Editing a nanobody against holo-ACP synthase

The target is holo-ACP synthase from Flavobacteriales: MISVGNDIEEVSRFRRLLEIKPQMLQRIFSQYEWEYSLSKNQAQTLAGIWCAKEAVVKAVFNIKTIDVLDVQIQHHKSGAPYVFDILHFEMFANFEFSISISHTKNYATAICIVQKLF

The starting nanobody, numbered sequentially along its chain: QVQLVESGGGLVQAGGSLRLSCAVSGRTSDIFFMGWFRQAPGKEREFVAGIPLDNGYPYVADSAKGRFTISRDNAKNSVYLQMDSLKPEDTALYYCAAQEYGGYISATNPRSYHYWGQGTQVTVSS

Co-folded model of the target and the binder:
Amino acid sequence: MISVGNDIEEVSRFRRLLEIKPQMLQRIFSQYEWEYSLSKNQAQTLAGIWCAKEAVVKAVFNIKTIDVLDVQIQHHKSGAPYVFDILHFEMFANFEFSISISHTKNYATAICIVQKLF
Amino acid sequence: QVQLVESGGGLVQAGGSLRLSCAVSGRTSDIFFMGWFRQAPGKEREFVAGIPLDNGYPYVADSAKGRFTISRDNAKNSVYLQMDSLKPEDTALYYCAAQEYGGYISATNPRSYHYWGQGTQVTVSS
């Protein structure tokens, strides 16, 4: 079984939220994700991470409905993202997640592919 | 194929400190995430702290936040748990565990971990 999810988001939405309600974003993103974004173009990076969370939720939707807040995204030293700590993990223990994030100045997008290991 | 050996447990008075070590040997190139779990008699194994070996960002369970610190020494293939301000409820058998990368990492679920040590006893007296 292979399933896919994707998402696209305007970077300007996150730029505005950073100016008006940064504490709301800190509740949405993990401490790791927030700290990771501080050394980068923060609005662009947070938009990309959000897209990755949404892509994961969409990819598993036909298996289990989960919340975006249940998904954490971490990064390898190379900068490549990976899925971390889905709260309903027991049913996902036999699944492999692959994610990729891209962005331009104005948009971020992400894709998630989920496949059952066995 | 991968062996994990814990050390550093023992008896300590409440308020004291211990440093646990986990030495990793064998096919270590596939290990991506290391965790410490503990199990008190009659209870389920619970997550204490974990660290991805690539980026080194530590995770600590709420019950241990501010008291325990996890770290890694890549040169020695070792992971450490520094335990400070110990309490009697910290008394347990402490296990080191490891996960290979599979595109998904769960810090807190023991079923996501592929390799386990034999455990080291920590006993905190009042």

All structures, and all verdicts on whether binding rises, falls or holds, are computed rather than measured.

Problem: The first mutant combines Y57F, Y59D and G103R. Binder Tyr57 rests against target Tyr32, binder Tyr59 hydrogen-bonds to target Gln74 and touches Phe84, and binder Gly103 grazes target Val83, Glu96 and Phe97. What happens?

Solution: The edits are predicted to diminish binding. No reliable pose emerges, so no single edit can be blamed. The start remains the working design.

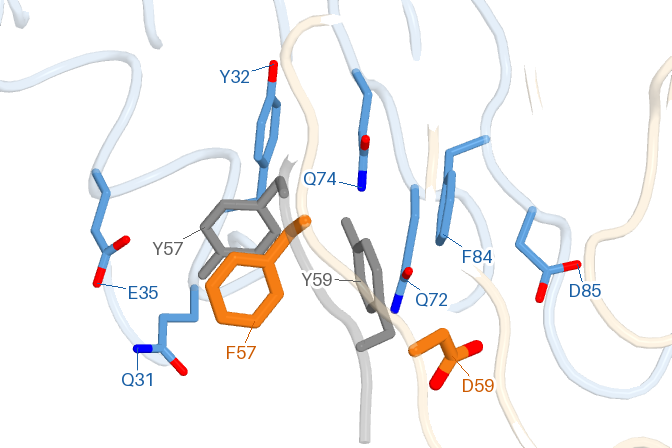
Y57F and Y59D near target Tyr32, Gln74 and Phe84, with old side chains gray, new ones orange and target residues blue. Here and below, any dashes link polar atoms that lie close in one sampled model; the text follows the consensus of the predictions, so the two can differ.

Problem: Binder Ile105, in CDR3, lies against target Tyr82 and Phe84 and forms backbone hydrogen bonds with Val83 and Asp85 of the same strand. What does I105D do?

Solution: Predicted binding diminishes. The pose is uncertain, but a carboxylate probably suits this aromatic surface poorly.

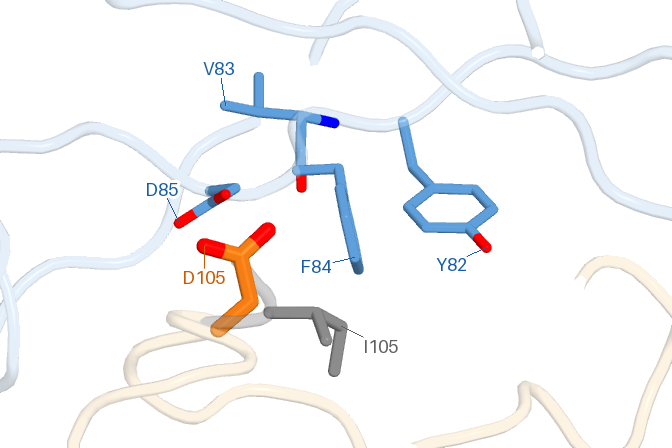
I105D, overlaid on the earlier pose, beside target Tyr82 and Phe84.

Problem: Binder Tyr59 meets target Gln74 and Phe84, binder Tyr101 leans on target His76 and Tyr82, and binder Gly102 brushes target Phe95 through Phe97. How do Y59Q, Y101W and G102F fare together?

Solution: They are predicted to diminish binding and yield no dependable pose. Extra CDR3 bulk or the ring lost at binder position 59 could be responsible.

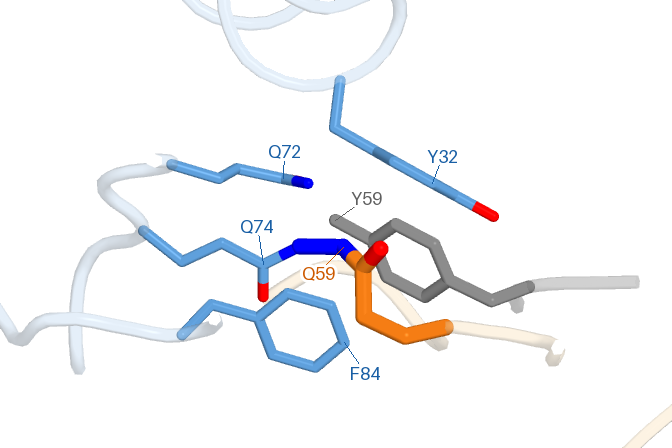
Y59Q with target Gln74 and Phe84.

Problem: Y57F and Y101E alter the binder tyrosines that touch target Tyr32 and target His76 and Tyr82, respectively. What follows?

Solution: Modelled binding diminishes. Without a trustworthy pose, the contacts offer no explanation.

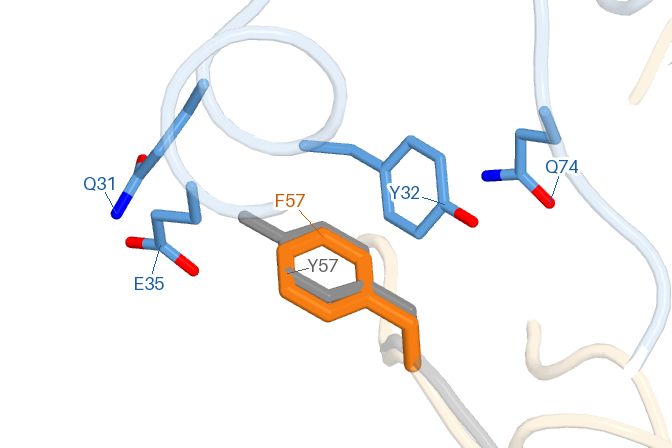
Y57F, overlaid on the earlier pose, near target Gln31 and Tyr32.

Problem: Binder Asn55, in CDR2, hydrogen-bonds to target Gln74 and the backbone of target His75. What is the effect of N55M?

Solution: This edit is predicted to diminish binding, leaving the pose unresolved. Methionine cannot reproduce the amide's hydrogen bonds, a plausible cause.

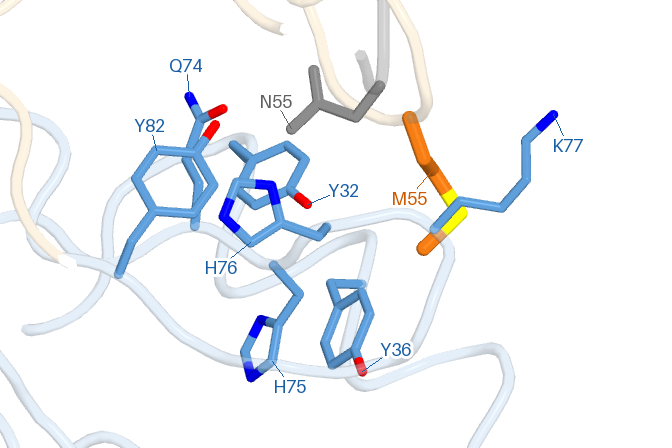
N55M beside target Gln74 and His75.

Problem: Y59F removes the binder hydroxyl near target Gln74, while I105Y replaces the isoleucine on target Tyr82 and Phe84. How does this mutant compare?

Solution: Binding is predicted to diminish, and no clear pose results. A missing hydrogen bond or an oversized ring might explain it.

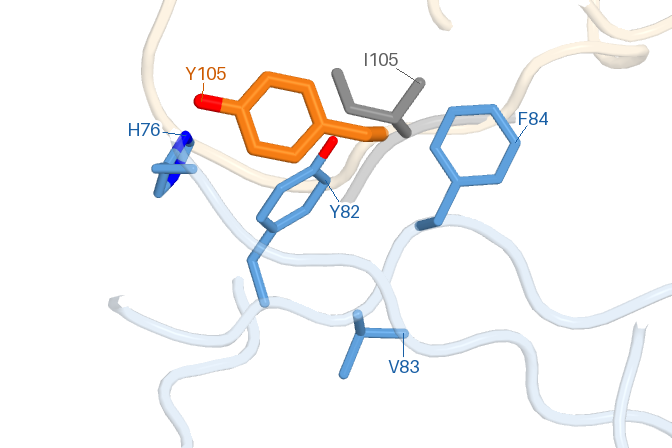
I105Y with target Tyr82 and Phe84.

Problem: Binder Gly103 skims target Val83, Glu96 and Phe97, and binder Ile105 sits on target Tyr82 and Phe84. What comes of G103K with I105F?

Solution: The pair is predicted to diminish binding, without a settled pose. As in the preceding mutant, a ring at binder position 105 is a suspect, though neither mutant isolates it.

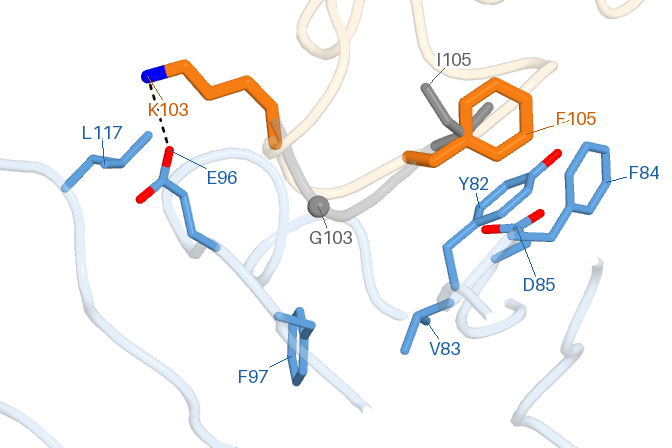
I105F and G103K near target Tyr82, Phe84 and Glu96.

Problem: I105V shortens the binder side chain lying on target Tyr82 and Phe84. Does it matter?

Solution: Predicted binding is about unchanged, and the working design keeps isoleucine. Valine retains the aromatic contacts and backbone pairing, suggesting that either compact, branched hydrophobic residue fits.

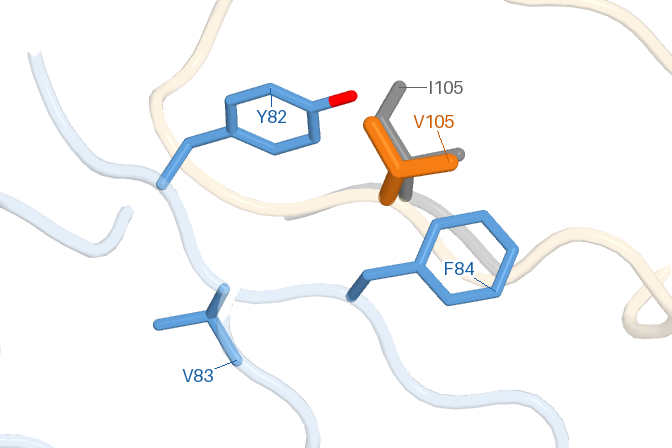
I105V beside target Tyr82, Val83 and Phe84.

Problem: Binder Pro52, in CDR2, makes only glancing contact with target Gln74 and Tyr82. What does P52T do?

Solution: It is predicted to boost binding and enters the working design. Thr52 itself has no stable target contact. The backbones of binder Gly102 and Gly103 gain hydrogen bonds to target His76 and Val83, while binder Asp54 and Asn55 lose theirs to target His76 and His75, respectively. Replacing the rigid proline may let the loops settle differently.

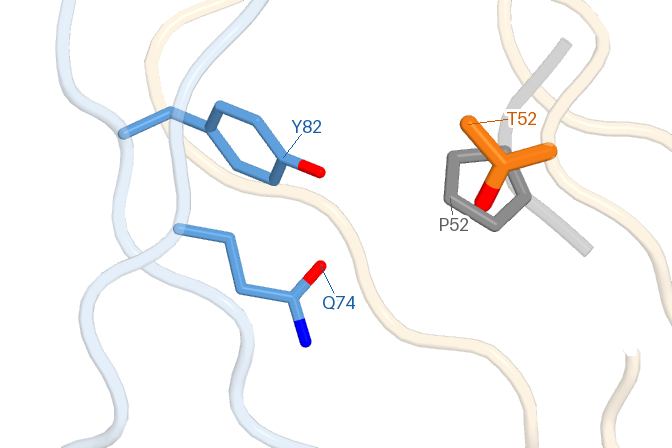
P52T with target Gln74 and Tyr82.

Problem: Binder Tyr104 now nestles among target Val83, Asp85, Phe92, Ala93 and Phe97. How does Y104L fare?

Solution: Predicted binding diminishes sharply, and no convincing pose remains. Leucine probably cannot fill this largely hydrophobic site as the ring does.

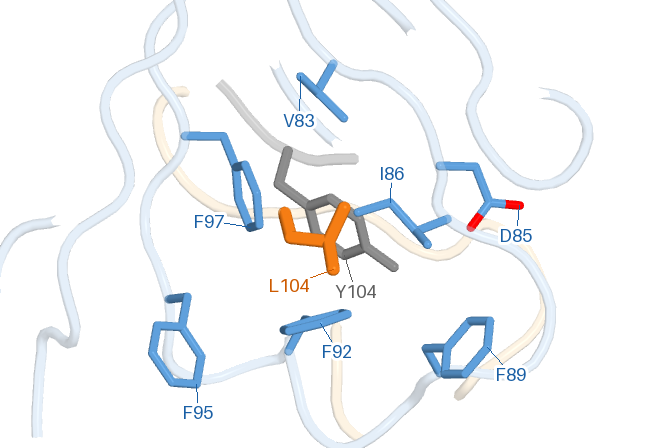
Y104L among target Val83, Phe92 and Phe97.

Problem: Binder Phe32, in CDR1, contacts target His76 and Tyr82, and binder Ser112, in CDR3, just reaches target Ala93. What happens with F32L and S112R?

Solution: They are predicted to boost binding greatly, and both join the working design. Binder Leu32 keeps the contact with target Tyr82. Binder Arg112 forms a salt bridge with target Glu96 and hydrogen-bonds to the target backbone at Ala93 and Phe95. Arginine's reach and charge offer a likely explanation, although neither edit is tested alone.

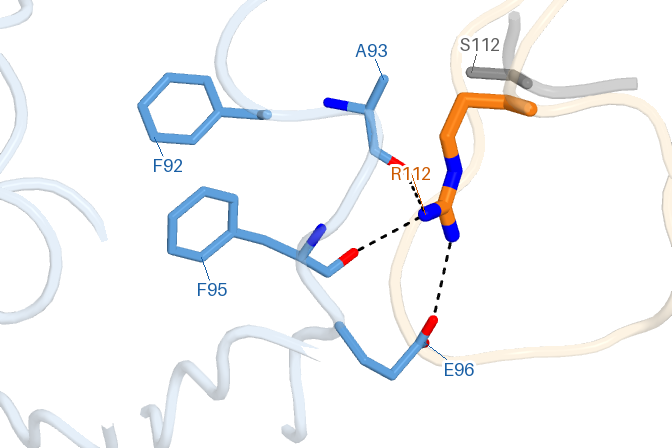
S112R near target Ala93, Phe95 and Glu96.

Problem: Binder Asp54 touches target Lys77 and bonds to its backbone, while binder Ile105 covers target Tyr82 and Phe84. What do D54E and I105T do?

Solution: This mutant is predicted to diminish binding greatly. Both new residues keep the old contacts, so these explain little. A hydroxyl against the aromatic patch, or the longer acid, may be costly.

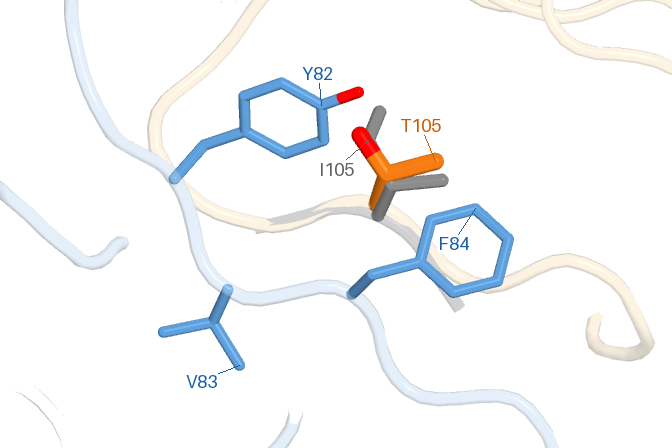
I105T beside target Tyr82 and Phe84.

Problem: Binder Tyr101 touches target His76, and binder Tyr104 hydrogen-bonds to target Asp85 amid Val83, Phe92 and Phe97. How does Y101T with Y104L compare?

Solution: Computed binding diminishes steeply. Binder Thr101 hardly reaches target His76, and binder Leu104 retains only target Val83 and Phe97. Given the result for Y104L alone, that edit could account for the loss.

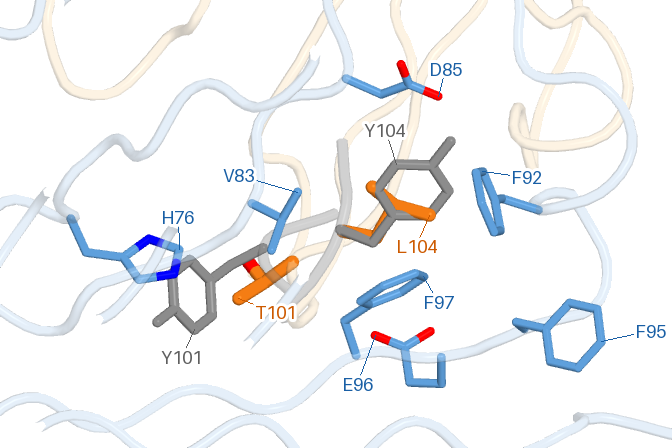
Y104L and Y101T with target His76, Asp85, Phe92 and Phe97.

Problem: Binder Tyr101 lies on target His76, the backbone of binder Gly103 bonds to target Val83 and Glu96, and binder Thr108 touches target Ile86 and bonds to its backbone. What follows from Y101V, G103N and T108Y?

Solution: The trio is predicted to diminish binding. Binder Asn103 gains a hydrogen bond to target Ser98, but binder Val101 scarcely meets target His76. Binder Tyr108 trades target Ile86 for Asp85, which binder Tyr104 no longer contacts. These losses may outweigh the gains.

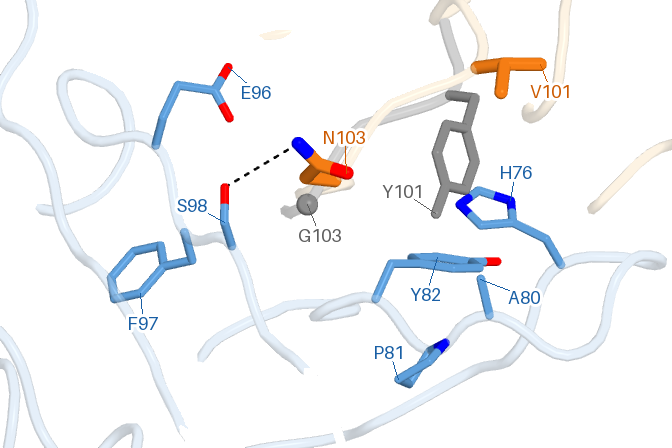
G103N and Y101V near target His76, Glu96 and Ser98.

Problem: Binder Tyr101 still contacts target His76, binder Gly103 bonds to target Val83 and Glu96, and binder His114 has no lasting target contact. What do Y101K, G103K and H114N bring?

Solution: Together they are predicted to boost binding, and all enter the working design. Binder Lys103 keeps the backbone bond to target Val83 and lies against target Ser98, while binder Lys101 and Asn114 have no steady partners. Added positive charge near target Glu96 might help, but the edits' contributions cannot be separated.

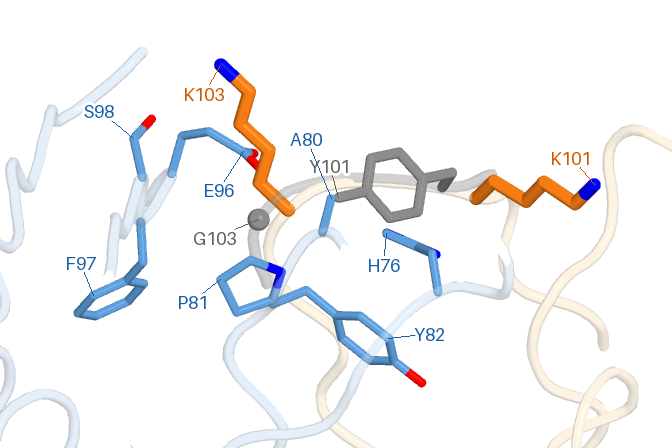
G103K and Y101K near target His76, Glu96 and Ser98.

The best design overall carries F32L, P52T, Y101K, G103K, S112R and H114N, and is predicted to bind far better than the start: QVQLVESGGGLVQAGGSLRLSCAVSGRTSDILFMGWFRQAPGKEREFVAGITLDNGYPYVADSAKGRFTISRDNAKNSVYLQMDSLKPEDTALYYCAAQEKGKYISATNPRRYNYWGQGTQVTVSS

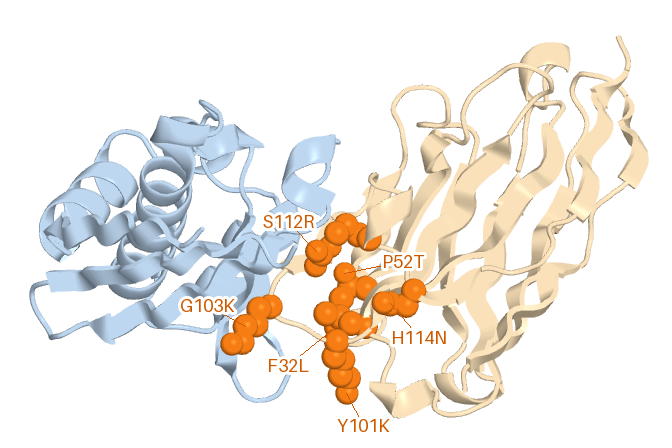
The final complex, with the target pale blue, the binder pale orange and side chains that differ from the start as orange spheres.

The predictions favor a binder whose CDR3 backbone pairs with the target strand at Val83 and Asp85. They favor tyrosine at binder position 104, reaching target Phe92 and Phe97, and isoleucine or valine at 105, against target Tyr82 and Phe84. Threonine is preferred to proline at binder position 52, apparently indirectly. Binder Arg111 and Arg112 complement target Glu90 and Glu96, and lysines at binder positions 101 and 103 are accommodated in combination.

The clearest things to avoid in the binder are leucine at 104, aspartate at 105 and methionine in place of Asn55. Combined edits argue more tentatively against threonine or aromatic rings at 105, and for keeping binder Tyr59 and Thr108, whose hydroxyls can bond to target Gln74 and the backbone of target Ile86.